Designing a nanobody against a colicin D immunity domain protein

The target is a colicin D immunity protein domain-containing protein from Synergistes jonesii. The site the nanobody faces is mostly helical, with some adjoining loops, and mixes many acidic side chains with aromatic and aliphatic ones.

Target sequence, possibly one domain of the protein: MEEVIETKAGIQFKEMCEKLVAGELSAKDFAHQYLDLWDGEYDQISEWEYNTYLDDLIMSVSLYEPDPNVYEAEKEDGLLNDDALLADVKKYLEVYREAKNKSDFISHAQNGLFQ

Starting nanobody: DVQLVESGGGLVQAGGSLRLSCAASGFTASYSFYYWGRQAPGKGREWVSGIAARKGVTAYASSVKGRFTISRDNAKNTLYLQMNNLKPEDTALYYCVKIDIDLDDEEPDFDPRRYWGQGTQVTVSS

Modelled complex:
């Protein structure tokens, strides 16, 4: 069973996602910075961070196509444009937050706090 | 002039194993990412597993984690997918993709170029 642990590297990934959702980072710049961080720091994240959303996130980044002409020509190959990448990142952040909240609730129930 | 050729597919019983290969030829960019995808008949494409070429960092879809292992032999320029404990729902056409990206430190430019294999069929009988 994976332990809920937030790491320094995992927080950097989460902050990138939050900047994208807030409109402070373009989809193209997000994809570039994500791969740069992944190549340098990926082995520093926890198993919980990876399994919760970061494995899905690398999938979406690998499918992202920033050129709209290439996207339209090849979208039947499962590529993502700016809007689709943004939508995926919003979903992953929600999954992350819900998984963390659920873990806190179970811990309280096991300690006899849940009435 | 990048070419990708998959092999190793076939018919296998549930619980069995297969090892897929993807032989790549052509140039390697400063940053390359490889992945395996799959497509079952009448369904959309599903990303399965990827590996970054520089440090070999790997990622897996939740549906295959713990059963599949992606690897790369740099000397042979060949990507592998070891598939263990196969299930009927793993039945699909498996294809490899190479993504070449120029991560230029002077300009933040995400300009991926994708090269697609034609695929190799994996069929898992119950």
């Amino acid at each position: 069973m994976e332990e809920v642990i937030e790491t320094k590297a995992g927080i950097q990934f989460k902050e990138m996602c939050e900047k994208l959702v807030a409109g402070e980072l373009s989809a193209k710049d997000f994809a570039h910075q994500y791969l740069d961080l992944w190549d340098g720091e990926y082995d520093q994240i926890s198993e919980w961070e990876y399994n919760t959303y970061l494995d899905d996130l690398i999938m979406s980044v690998s499918l992202y196509e920033p050129d709209p002409n290439v996207y339209e020509a090849e979208k039947e190959d499962g590529l993502l444009n700016d809007d689709a990448l943004l939508a995926d990142v919003k979903k992953y952040l929600e999954v992350y937050r819900e998984a963390k909240n659920k873990s806190d609730f179970i811990s309280h129930a096991q300690n006899g706090l849940f009435q | 002039d990048v070419q990708l050729v998959e092999s190793g597919g076939g018919l296998v019983q549930a619980g069995g194993s297969l090892r897929l290969s993807c032989a790549a030829s052509g140039f390697t960019a400063s940053y390359s990412f490889y992945y395996w995808g799959r497509q079952a008949p009448g369904k959309g494409r599903e990303w399965v597993s990827g590996i970054a070429a520089r440090k070999g960092v790997t990622a897996y879809a939740s549906s295959v984690k713990g059963r599949f292992t992606i690897s790369r032999d740099n000397a042979k320029n060949t990507l592998y997918l070891q598939m263990n404990n196969l299930k009927p729902e793993d039945t699909a056409l498996y294809y490899c993709v190479k993504i070449d990206i120029d991560l230029d430190d002077e300009e933040p430019d995400f300009d991926p170029r994708r090269y697609w294999g034609q695929g190799t069929q994996v069929t898992v009988s119950s």

All structures and outcomes here are predictions, not measurements, and real binding may differ. Each design is made from, and compared with, the best one so far, called the parent. Substitutions are always in the binder.

Where F33->I/R114->S is made, predicted affinity drops sharply. In the parent, F33 in CDR1 rests against target I58 and S62. R114 in CDR3 forms a salt bridge with target E65, hydrogen bonds to the backbone of S62 and Y64, and lies against L79. The variant has no reliable modelled pose, and either substitution could be responsible.

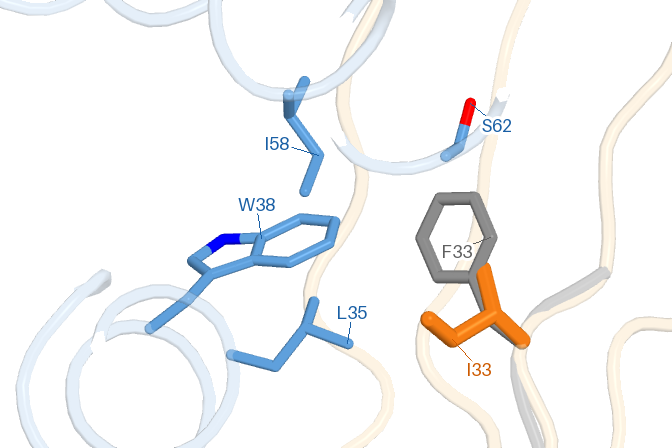
F33->I laid onto the parent's pose, with the old side chain gray, the new one orange, and target L35, W38, I58 and S62 blue. Throughout, dashed lines are the polar contacts of just the one model drawn; the description keeps to bonds found in a majority of the models.

Next is F33->P/A59->H, and expected affinity is much worse. The model cannot settle on a placement. Proline removes the ring beside target I58 and may distort the binder's backbone, while histidine adds bulk in CDR2 where A59 only grazed that same isoleucine.

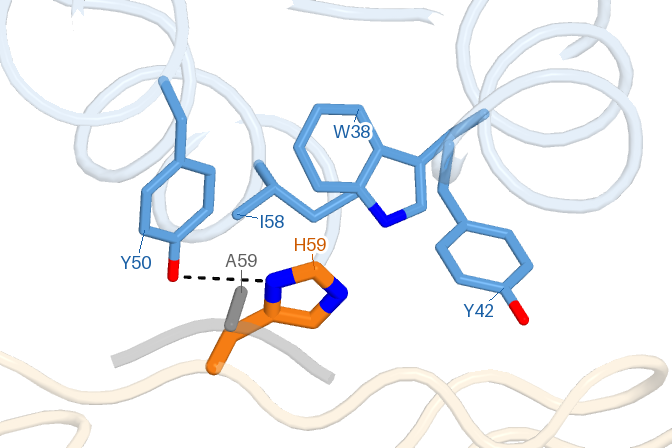
A59->H with target W38, Y42, Y50 and I58.

Per the model, D109->E probably does not alter affinity. This CDR3 aspartate has a salt bridge to target K28 and a backbone hydrogen bond to H32, whereas the longer glutamate only brushes both. Those bonds seem to add little here, and the parent stays.

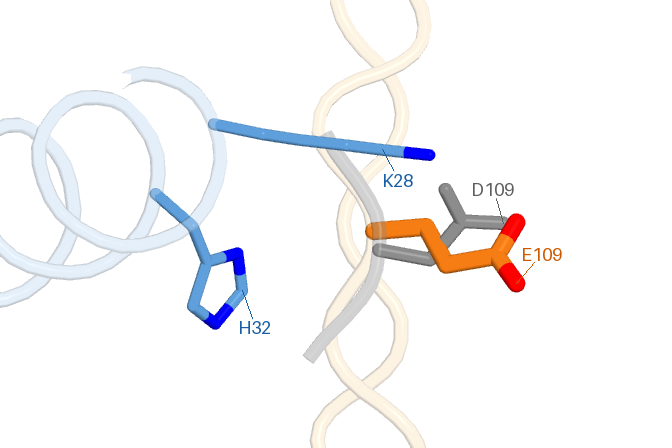
D109->E with target K28 and H32.

With E107->L, predicted affinity is preserved. Both side chains at this CDR3 position scarcely reach target H32, which may be why trading a charge for a hydrophobic group matters so little. The substitution is not kept.

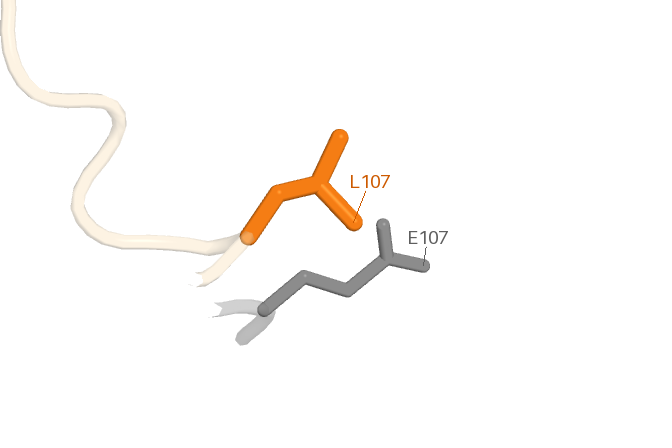
E107->L, with no target residue near enough to draw.

For R114->D, computed affinity is far worse, and no dependable pose emerges. Aspartate is probably too short to reach the target backbone and L79 as arginine did, and it brings a negative charge toward target E65. This substitution alone is enough to disrupt the modelled complex.

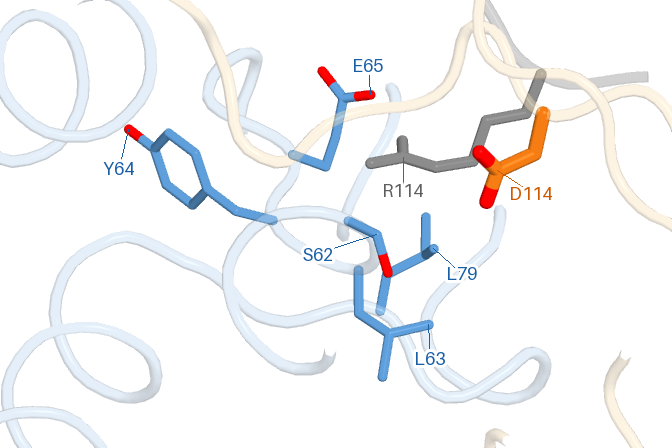
R114->D laid onto the parent's pose, with target S62, L63, Y64, E65 and L79.

The model suggests that R54->L/R114->S greatly lowers affinity. Both arginines had acidic partners on the target, D39 for R54 in CDR2 and E65 for R114. Neither replacement can form a salt bridge, and the binder's position becomes uncertain, though the two effects cannot be separated.

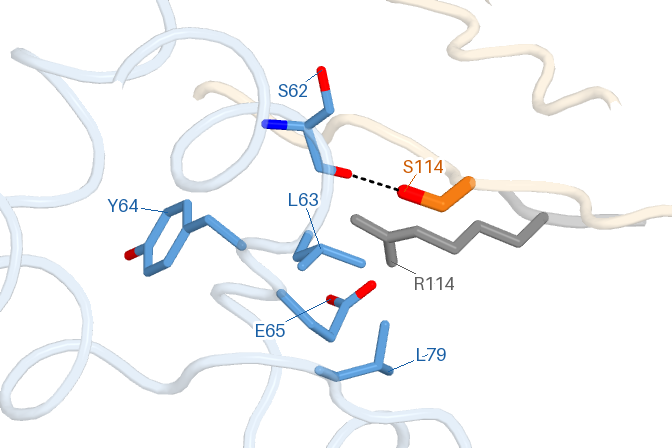
R114->S with target S62, L63, Y64, E65 and L79.

Where P108->N is made, predicted affinity climbs. The CDR3 proline skimmed target D29 and H32, the asparagine skims K28, and binder F110 loses its contact with target H32. These contacts do not explain the gain, though removing proline may let the loop relax. This design becomes the parent.

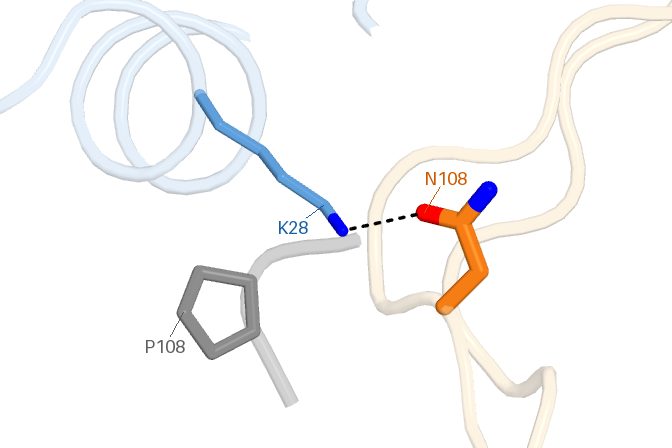
P108->N beside target K28, with the old binder laid onto the new pose.

With K55->W/R114->Y, expected affinity worsens greatly. In this parent, K55 in CDR2 pairs with target D43, and R114 still pairs with target E65. Two flexible, positive side chains become bulky neutral rings at once, and without a trustworthy pose the loss cannot be assigned to either.

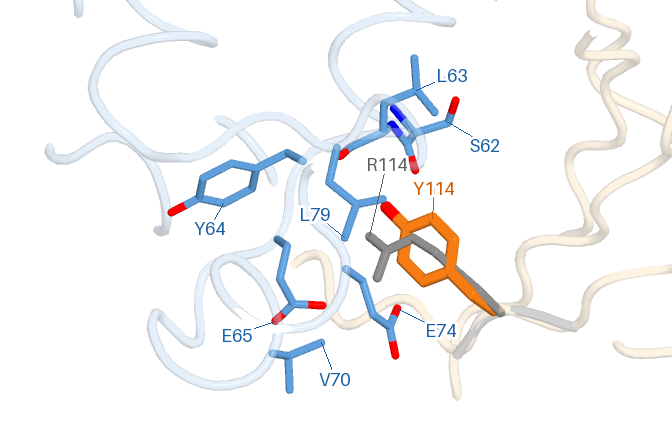
R114->Y laid onto the parent's pose, with target residues including Y64, E65 and L79.

Per the model, G50->V/I101->Y probably lowers affinity. Position 50 in CDR2 still hardly meets target M59, and position 101 in CDR3 still sits against target L35. Nearby contacts shuffle, however: binder F33 trades target S62 for W38, and binder V57 loses target Y50. The added bulk may disturb the fit.

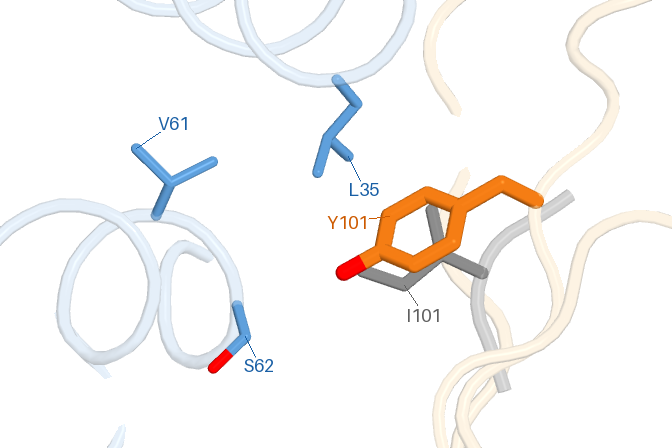
I101->Y with target L35, V61 and S62.

When F110->E is made, predicted affinity falls. The CDR3 phenylalanine nestles among target A31, L35, V61, Y64 and P66, a largely hydrophobic patch. Glutamate instead lies against target H32, close to the like charge of D29, and the pose shifts. A new salt bridge from binder D111 to target K28 apparently cannot make up for the lost ring.

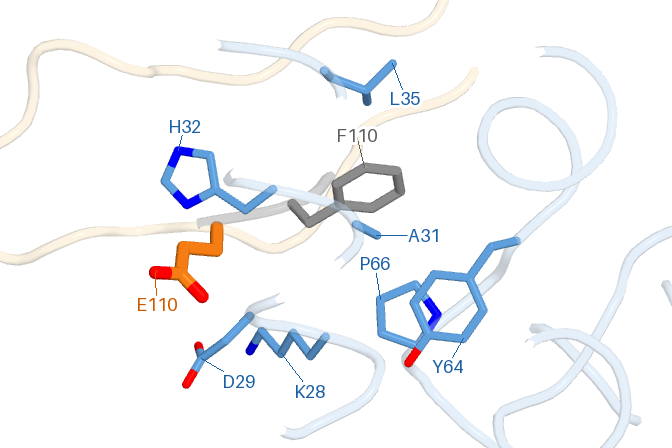
F110->E with target K28, D29, A31, H32, L35, Y64 and P66.

Next comes Y35->W/P112->D, with much worse computed affinity. In the parent, Y35 in CDR1 leans on target L63 and P112 in CDR3 on target P66. The variant cannot be placed with confidence. Tryptophan might crowd the leucine, aspartate might suit the nonpolar proline poorly, or both.

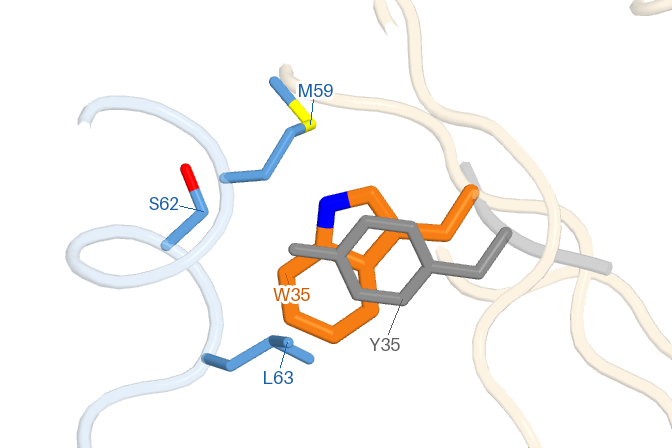
Y35->W with target M59, S62 and L63.

According to the model, R114->G probably lowers affinity a great deal. Glycine has no side chain to engage target Y64, E65 or L79, and the pose is again unresolved. Since no negative charge is introduced this time, simply emptying the position appears to be costly.

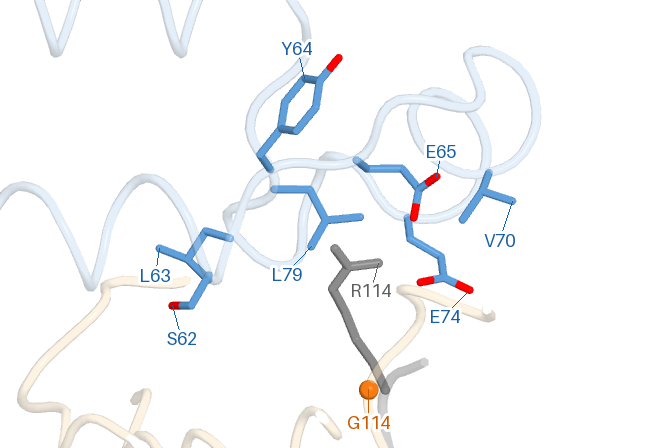
R114->G laid onto the parent's pose, with target residues including Y64, E65 and L79.

Where V57->Y/R114->V is made, predicted affinity plunges, leaving no convincing pose. V57 in CDR2 fits against target W38, Y42 and Y50, where tyrosine may be too large. Valine at 114 is short and cannot hydrogen bond to target E65 through its side chain, which could explain the loss by itself.

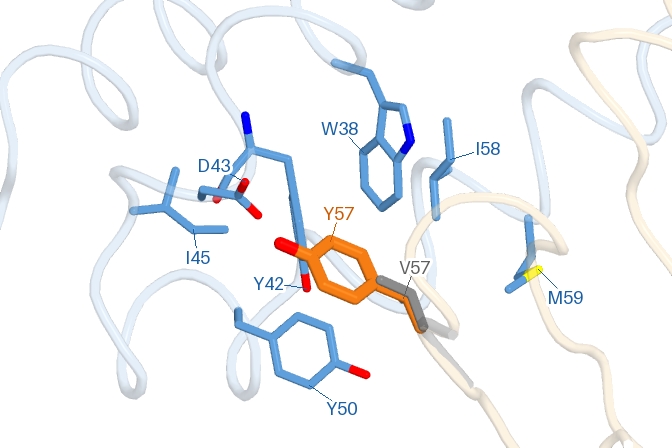
V57->Y laid onto the parent's pose, with target residues including W38, Y42 and Y50.

For L103->A, expected affinity worsens. The CDR3 leucine covers target H32 and L35, while alanine makes no lasting contact. Binder W47 picks up contacts with target S62 and L63, but binder V57 loses target Y50. Leucine's nonpolar reach to the helix seems to be worth keeping.

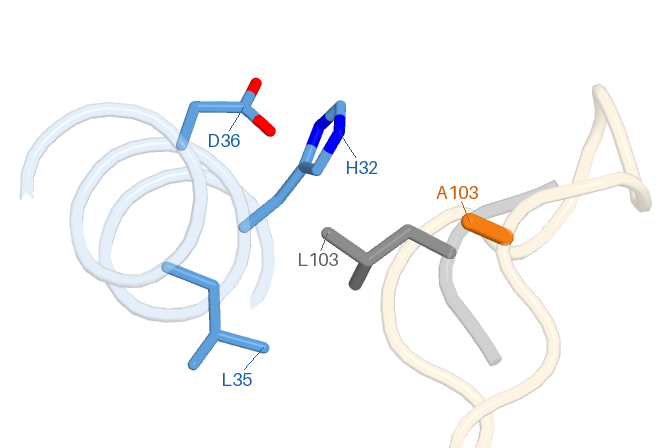
L103->A with target H32, L35 and D36.

Per the model, Y35->H/R114->Y probably boosts affinity substantially. The smaller H35 keeps the contact with target L63 and adds a hydrogen bond to S62. Y114 replaces the salt bridge to target E65 with a hydrogen bond and lies against both E65 and L79. Elsewhere, binder F33 gains target W38 and binder L103 gains target D36. Both substitutions pass into the new parent.

Position 114 therefore seems to need reach and a hydrogen bond donor more than a positive charge. Yet the same tyrosine fared badly alongside K55->W, so its company matters, and neither substitution here can take sole credit.

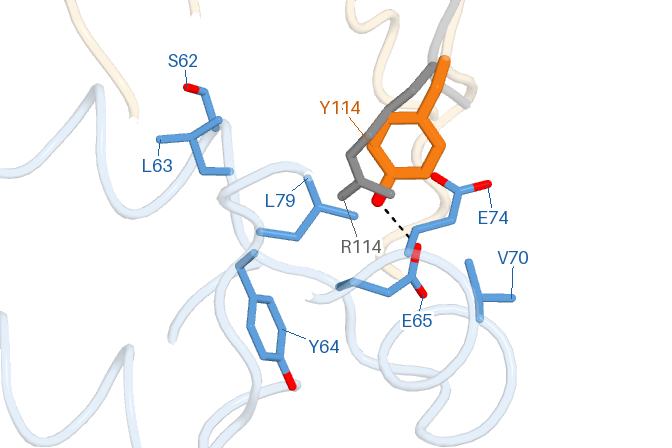
R114->Y with target S62, L63, Y64, E65, V70, E74 and L79.

With D105->T, predicted affinity holds steady. Threonine gives up the CDR3 aspartate's hydrogen bond to target H32, and the backbone bond between binder D109 and that histidine also goes. Polar contacts on this edge again look dispensable. The parent is unchanged.

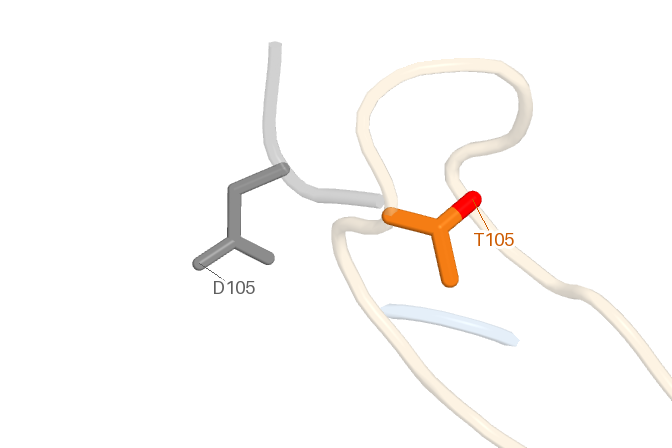
D105->T, with the old binder laid onto the new pose and no target residue near enough to draw.

For G50->A/L103->M, computed affinity declines. Methionine meets target H32, L35 and D36 just as leucine did. Alanine now presses on target M59, but binder W47 loses its own contact there, and binder F33 loses target W38. The extra methyl may displace a useful neighbour, though methionine could also contribute.

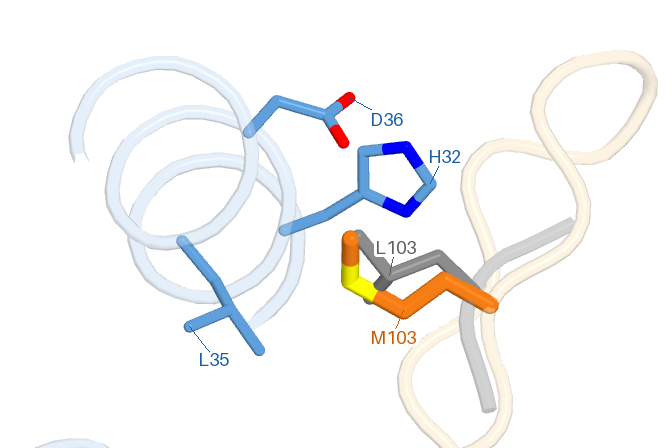
L103->M with target H32, L35 and D36.

The model indicates that A52->D/R54->K probably raises affinity. In CDR2, A52 merely rested against target W38, whereas aspartate hydrogen bonds to it. K54 makes no stable contact, giving up arginine's salt bridge to target D39, but binder K55 switches from target D43 to take over that pairing. Binder A59 also gains target D55, while binder F33 loses target W38. The benefit may come from this rearrangement as a whole, and both substitutions are kept.

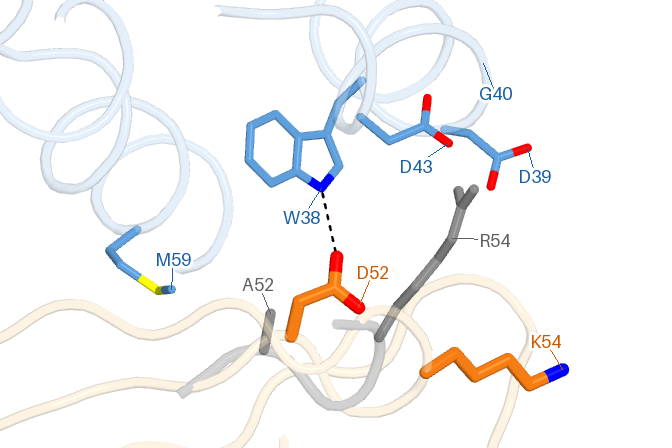
A52->D/R54->K with target W38, D39, G40, D43 and M59.

That design is the best overall. It carries Y35->H/A52->D/R54->K/P108->N/R114->Y, has a confidently modelled interface, and is predicted to bind far better than the start.

Final nanobody: DVQLVESGGGLVQAGGSLRLSCAASGFTASYSFYHWGRQAPGKGREWVSGIDAKKGVTAYASSVKGRFTISRDNAKNTLYLQMNNLKPEDTALYYCVKIDIDLDDEENDFDPRYYWGQGTQVTVSS

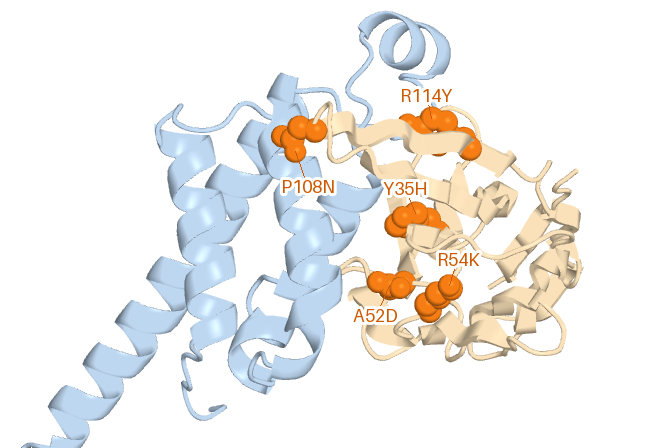
The whole final complex, with the target pale blue, the binder pale orange, and side chains that differ from the start as orange spheres.

For this target, the predictions favor a long side chain at binder position 114 that can donate a hydrogen bond to target E65 while covering L79. Arginine serves, and tyrosine does better when paired with a histidine at 35 that bonds to target S62. They also favor nonpolar packing around target L35, from an aromatic F110 and an aliphatic L103. In CDR2, the preferred arrangement has a hydrogen bond acceptor at 52 for target W38 and a positive residue within reach of target D39. Asparagine is preferred to proline at 108, and in the final complex it hydrogen bonds to target D29. Binder positions 105, 107 and 109 tolerate the changes tried.

The predictions argue against short or acidic residues at 114, a negative charge at 110, and trimming 103. More tentatively, since these positions were only changed in pairs, they favor keeping the binder's F33, K55, V57 and P112 and avoiding anything larger than glycine at 50.